The target was thioredoxin from Frankiaceae: MRHADDETFAQIVLGSPVPVLVDFHADWCPPCRLMRPILGQIAAELAGRLRVVEVDVDASPKTALAYGVLAMPTMVVVRDGTRMATMVGARSRRRLLEDLAAYL

The starting binder was this nanobody, numbered sequentially along its chain: QVQLQESGGGLVQAGGSLRLSCAASGYTYGINYMGWYRQAPGKEREFVAAIASSGKINYADSVKGRFTISRDNAKNTVYLQMNSLKPEDTAVYYCAAALLFSNGVRLYWGQGTQVTVSS

Here is the predicted structure of the unmutated complex.
Amino acid sequence: MRHADDETFAQIVLGSPVPVLVDFHADWCPPCRLMRPILGQIAAELAGRLRVVEVDVDASPKTALAYGVLAMPTMVVVRDGTRMATMVGARSRRRLLEDLAAYL
Amino acid sequence: QVQLQESGGGLVQAGGSLRLSCAASGYTYGINYMGWYRQAPGKEREFVAAIASSGKINYADSVKGRFTISRDNAKNTVYLQMNSLKPEDTAVYYCAAALLFSNGVRLYWGQGTQVTVSS
């Protein structure tokens, strides 16, 4: 699972050859912690088909503002540089995979 | 709905001190985290200090040892004691609060208070 910030977001996310699941999170967000093992598992399972990237909103305020992040976790599907979907709030692995299916 | 009101900003000489306050009103029972961010002209907003409902405190490296965050739970108010102020501390200081809901947190921001440190 990759990490991106205001300096690297364009290269890692916008320049990705596959769809990207971006997880906007913060250390002070307990539900965000629940998503980390799930996102790690999905990143491993879908390697080559989906890139999973985490963005800390405190470390990357410019990117967080650009995506209008007002709640966390916020997970965004980006494909070919375009926001395809936005999911707010922690959810199960099964539910997240269902939400992602259309973009794989 | 939460509203955040900052106060305590102003003009101070380098080496001086200021104390900022942020009072939360409205639906405050769900507040999980309160903190301070700042934005200097032409720069991005940056994290300053925060206190979680657990009591955990975090500081930006640039303010450690000079700034102290504290909270008055009875008043739903967070304070930022700023000592040994430097001109580079000049910024608009914003209070932020995160409200916990079942599967996430939602952020609320204050209007900001100006801090100006002259040399």

Nothing here was measured in an experiment; structures and binding effects alike were computational predictions.

## Round 1: N103F+V105M

We began in the binder's CDR3 loop. Asn103 lay against target Gly89 and Ala90, hydrogen bonding to the Ala90 backbone, while Val105 touched target Trp28, Cys29 and Met72 and shared a backbone hydrogen bond with Met72. Predicted affinity following these swaps turned out far lower. No reliable pose emerged, perhaps because the larger side chains did not fit. The starting design remained the incumbent, the base for each round until something beat it.

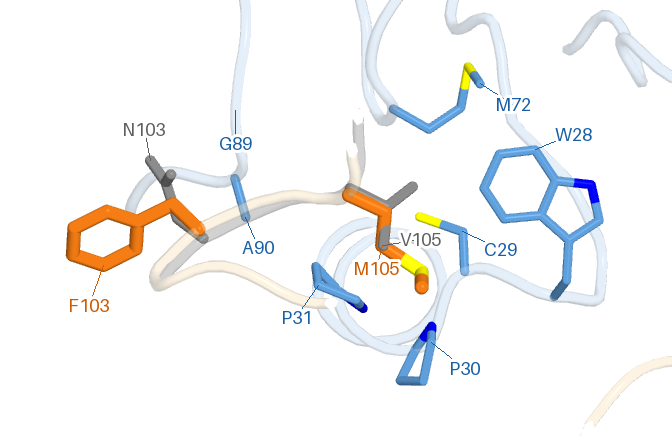
N103F+V105M near target Trp28, Met72 and Ala90, with old side chains gray, new ones orange and target residues blue. Dashes in these pictures mark polar contacts in a single prediction; a bond that most other predictions lack is treated as absent in the text.

## Round 2: V105A+R106Y

Binder Val105 rested on target Trp28, Cys29 and Met72, whereas Arg106 only grazed target Leu70 and Ala71. With both swaps in place, the binder was predicted to fall far short of the incumbent. Its placement was uncertain. Alanine may have left a hydrophobic gap, though the tyrosine could also have been responsible.

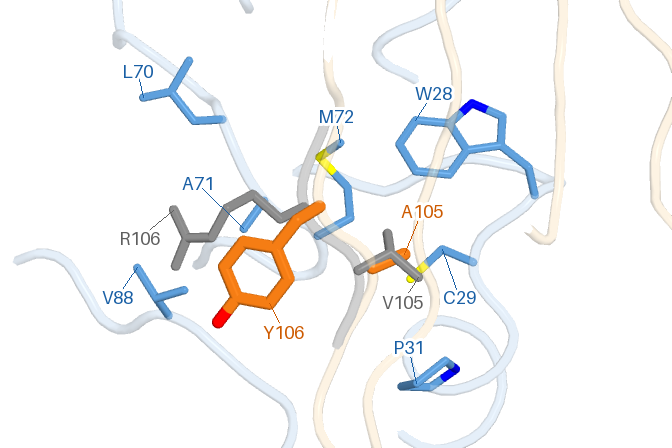
V105A+R106Y beside target Trp28, Leu70, Ala71 and Met72.

## Round 3: N32Y

In CDR1, binder Asn32 hydrogen bonded to the backbone of target Trp28. Against the target, the N32Y variant was predicted to perform worse than the incumbent. Without a dependable pose, there were no contacts to explain why.

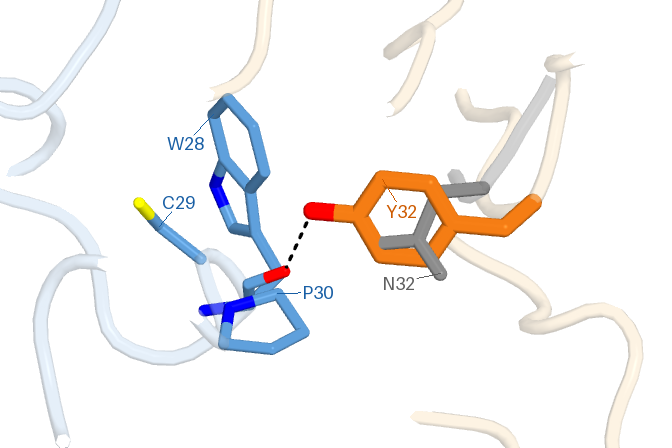
N32Y beside target Trp28, Cys29 and Pro30.

## Round 4: L100A+G104Y

Back in CDR3, binder Leu100 leaned on target Pro31, and Gly104 skimmed target Pro31, Met72 and Pro73. This variant roughly kept its predicted affinity and was not adopted. Ala100 made no lasting contact, while Tyr104 settled against target Ala71, so a loss and a gain may have cancelled.

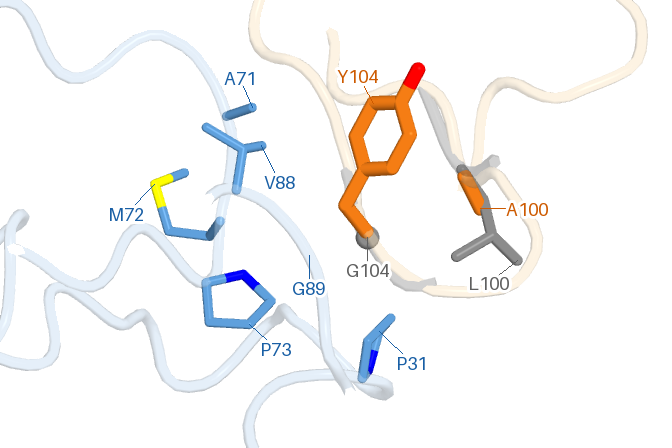
L100A+G104Y near target Pro31, Ala71 and Met72.

## Round 5: N32Y+V105S

Both binder residues met target Trp28, Asn32 by a hydrogen bond and Val105 by packing that extended to Cys29 and Met72. Relative to the incumbent, modelled binding deteriorated sharply. The complex could not be placed reliably. Small, polar serine probably suited that hydrophobic patch poorly, though it was not tested alone.

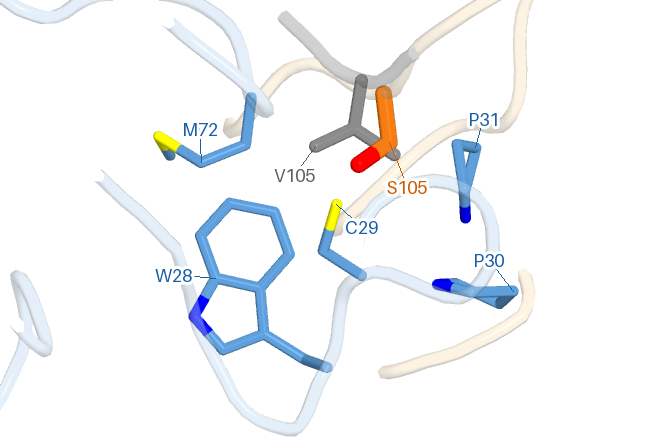
V105S among target Trp28, Cys29 and Met72.

## Round 6: G104N+R106Y

These binder positions made only glancing contact, Gly104 with target Pro31, Met72 and Pro73, and Arg106 with target Leu70 and Ala71. Computed affinity after the swaps came out far lower, with no trustworthy pose. R106Y had now appeared in two large losses, which made it a suspect without isolating it.

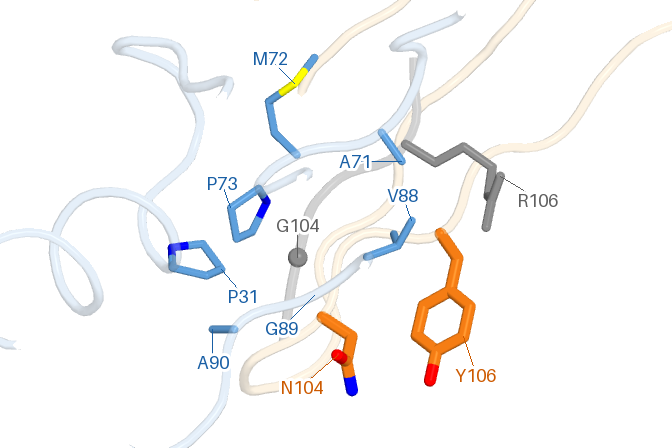
G104N+R106Y near target Pro31, Ala71, Met72 and Pro73.

## Round 7: Y33D+G104R

The binder's Tyr33, in CDR1, packed against target Trp28 and hydrogen bonded to it; Gly104 brushed target Pro31, Met72 and Pro73. Carrying both swaps, the binder badly underperformed the incumbent in the prediction. No clear binding mode appeared. Removing an aromatic partner of Trp28 could have been costly, as could adding charges beside a nonpolar surface.

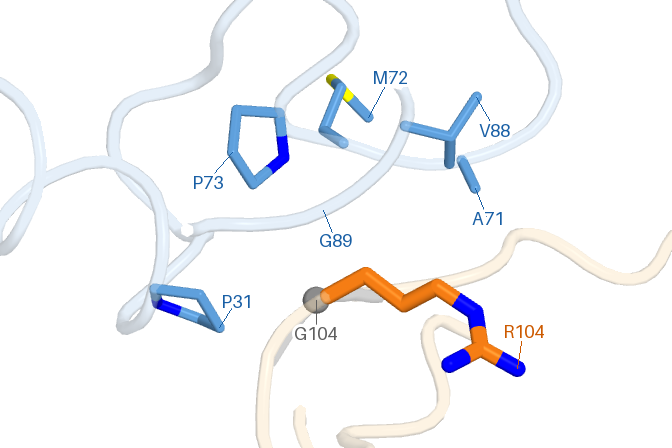
G104R near target Pro31, Met72 and Pro73.

## Round 8: L100F

Binder Leu100 sat against target Pro31. The L100F variant performed far worse than the incumbent in predicted binding. Its pose was unresolved, but since phenylalanine is also hydrophobic, the likelier problem was the size or shape of its rigid ring.

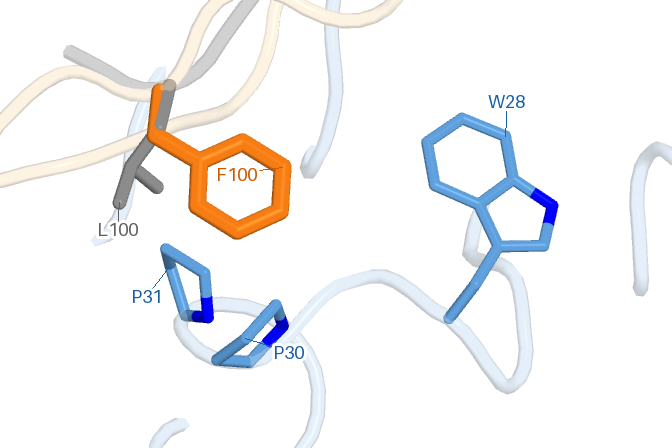
L100F beside target Trp28, Pro30 and Pro31.

## Round 9: L100G+N103L

Binder Leu100 covered target Pro31, and Asn103 bonded to the backbone of target Ala90. The variant lost much of its predicted affinity and had no convincing pose. Glycine offers no side chain for packing, and leucine's cannot hydrogen bond, so either swap might have done the damage.

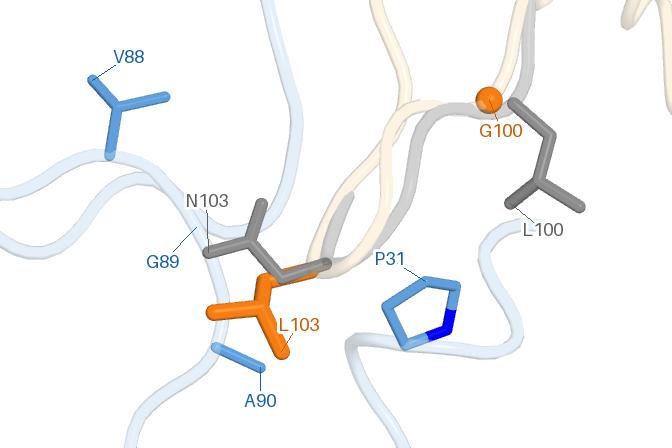
L100G+N103L near target Pro31, Gly89 and Ala90.

## Round 10: N103D

Here binder Asn103, the partner of target Gly89 and Ala90, changed alone. Compared with the incumbent, predicted binding deteriorated severely, leaving no reliable placement. Aspartate has nearly the shape of asparagine but is charged and lacks its hydrogen bond donor, which suggested that the neutral amide mattered beside the Ala90 backbone.

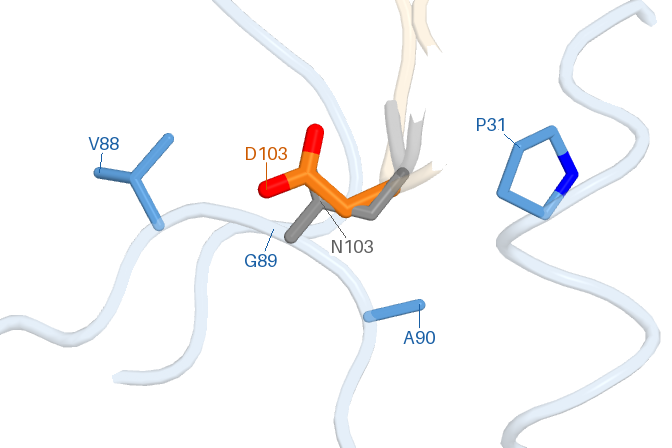
N103D beside target Gly89 and Ala90.

## Round 11: L107D

Further along CDR3, binder Leu107 pressed on target Trp28 and Met72, with a backbone hydrogen bond to target Leu70. Expected affinity following L107D turned out far lower. The pose was doubtful; burying a carboxylate against those hydrophobic side chains would probably have been costly.

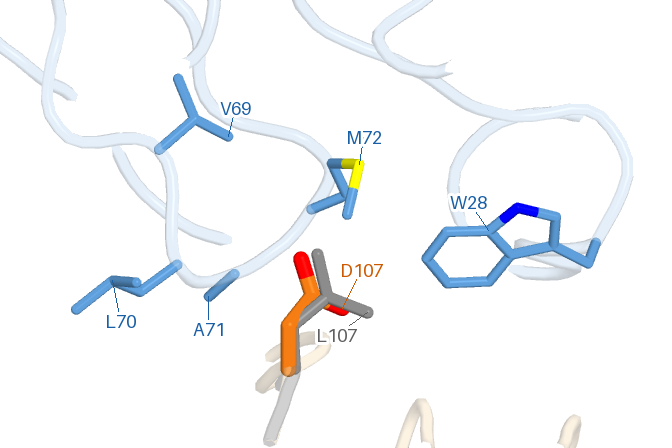
L107D, overlaid on the earlier design's pose, near target Trp28, Leu70 and Met72.

## Round 12: G104Y

Binder Gly104 had only faint contact with target Pro31, Met72 and Pro73. With G104Y in place, the binder was predicted to outperform the incumbent, and replaced it. Tyr104 lightly touched those residues plus target Ala71 and Gly89, while binder Leu100 gained packing against target Pro30. The loop may have become better seated. The result also implied that L100A had offset this benefit in round 4.

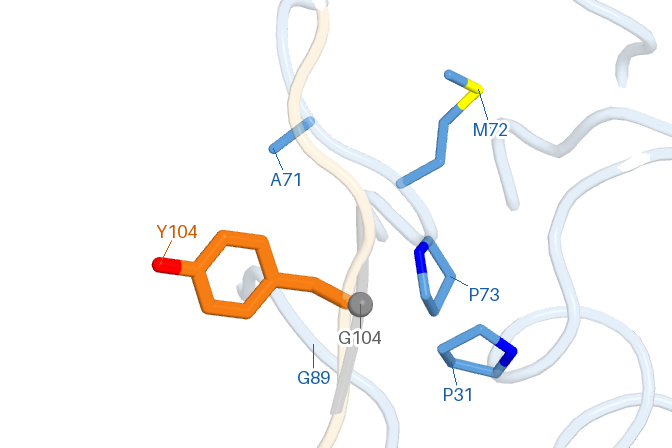
G104Y among target Pro31, Ala71, Met72, Pro73 and Gly89.

## Round 13: I57T

The binder's Ile57, in CDR2, had no persistent contact with the target. The I57T variant was predicted to perform on par with the incumbent and was set aside. Thr57 also stayed clear, which probably explained the tolerance. Binder Tyr33 lost its hydrogen bond to target Trp28 at no evident cost.

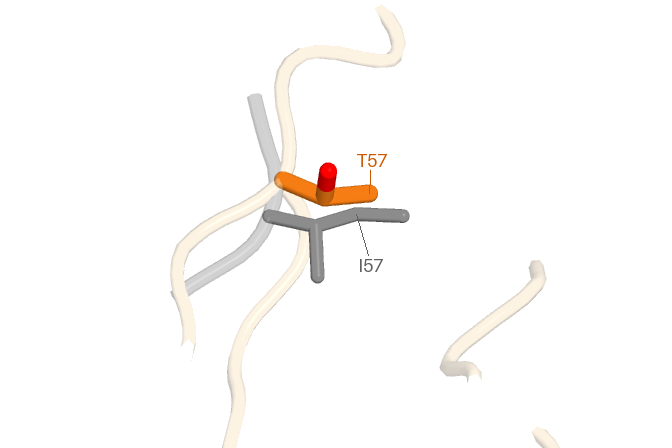
I57T, with no target residue near enough to draw.

## Round 14: Y104V

Binder Tyr104 lay loosely over target Pro31, Ala71, Met72, Pro73 and Gly89. The Y104V variant kept about the same computed affinity, so tyrosine stayed. Val104 packed against target Ala71, Met72 and Gly89, but binder Val105 traded its Met72 packing for Pro31, and Tyr33 lost its hydrogen bond to target Trp28. These shifts may have balanced out.

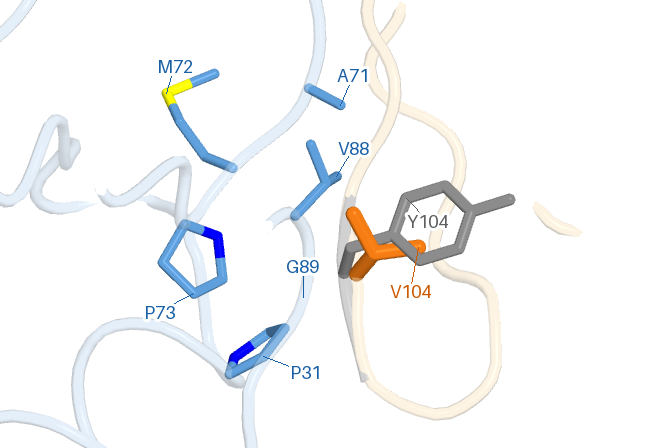
Y104V near target Ala71, Met72 and Gly89.

## Round 15: R106D

Binder Arg106 just reached target Leu70 and Ala71. Relative to the incumbent, predicted binding deteriorated with R106D. Asp106 grazed the same residues, so contacts did not explain the decline; the reversed charge may have contributed.

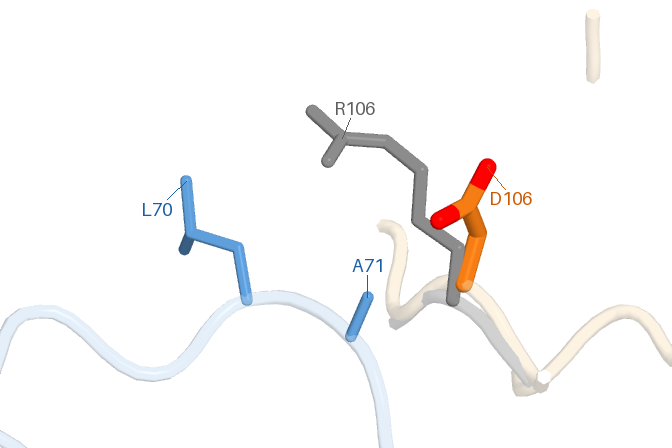
R106D beside target Leu70 and Ala71.

## Round 16: N32Y+A52L

Binder Asn32 bonded to the backbone of target Trp28 and by now also touched Pro30, while Ala52 in CDR2 had no stable contact. Predicted affinity following the pair turned out far higher, making this the incumbent.

Tyr32 packed against target Trp28 and Pro30, and Leu52 brushed Trp28. Binder Arg106 gained packing on target Leu70, while Tyr33 lost its hydrogen bond to Trp28. More nonpolar cover around the tryptophan plausibly helped. Yet N32Y alone had hurt in round 3, so its value may have depended on Leu52 or Tyr104, and neither new swap could claim the credit alone.

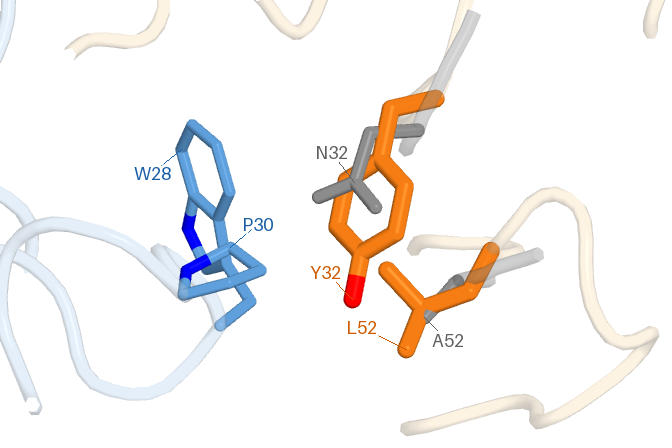
N32Y+A52L beside target Trp28 and Pro30.

## Round 17: N103I+V105W

Binder Asn103 still bonded to target Ala90, and Val105 still nestled against target Trp28, Cys29 and Met72. With these swaps in place, the binder was predicted to trail the incumbent by a wide margin. No credible pose remained. Losing the amide, crowding the site with tryptophan, or both could have been the cause.

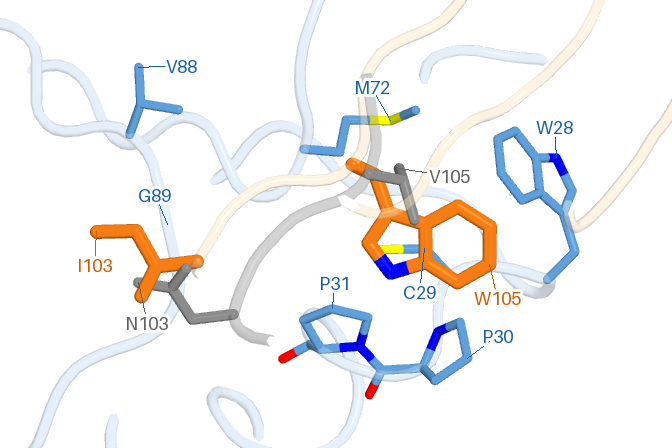
N103I+V105W, overlaid on the earlier design's pose, near target Trp28, Met72 and Gly89.

## Round 18: L107I

Binder Leu107 now contacted target Trp28, Leu70 and Met72. Against the target, the L107I variant was predicted to perform on par with the incumbent and was not kept. Ile107 no longer packed against Trp28, but retained Leu70, Met72 and the backbone hydrogen bond to Leu70, which apparently sufficed.

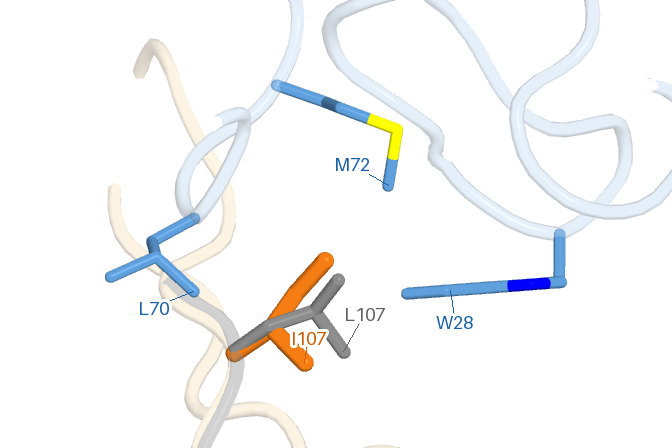
L107I beside target Trp28, Leu70 and Met72.

## What the predictions favored

The best design carried N32Y+A52L+G104Y and was predicted to bind far better than the start, in a confidently modelled complex: QVQLQESGGGLVQAGGSLRLSCAASGYTYGIYYMGWYRQAPGKEREFVAAILSSGKINYADSVKGRFTISRDNAKNTVYLQMNSLKPEDTAVYYCAAALLFSNYVRLYWGQGTQVTVSS

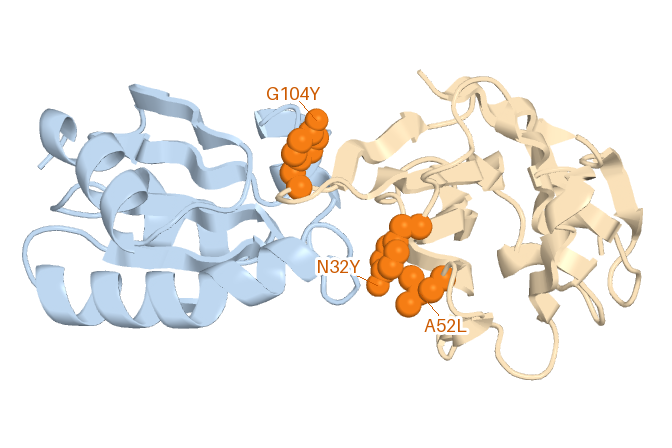
The final complex, with the target pale blue, the binder pale orange and the N32Y+A52L+G104Y side chains as orange spheres.

The predictions favored a hydrophobic collar around target Trp28, built from binder Tyr32, Tyr33, Ala98, Val105 and Leu107, with Leu52 at its edge. Tyrosine at 32 was favored only alongside Leu52 and Tyr104, and the Tyr33 hydrogen bond looked dispensable.

They also favored a CDR3 fastened by backbone hydrogen bonds from binder positions 103, 105 and 107 to target Ala90, Met72 and Leu70. The preferred side chains were a neutral amide at 103, leucine at 100 against target Pro30 and Pro31, tyrosine or valine at 104, and leucine or isoleucine at 107. Arg106 ended up hydrogen bonded to the target's Leu70 backbone. Compact valine looked safest at 105, though it was never swapped alone. In the framework, binder Tyr37 bonded to target Asp58 and Glu44 touched target Lys62, but neither was tested.

The predictions argued against aspartate at 103, 106 or 107 and phenylalanine at 100. Less conclusively, because the swaps came in pairs, they also discouraged shrinking Leu100, replacing Val105, putting hydrophobic residues at 103, and using Y33D, G104N, G104R or R106Y.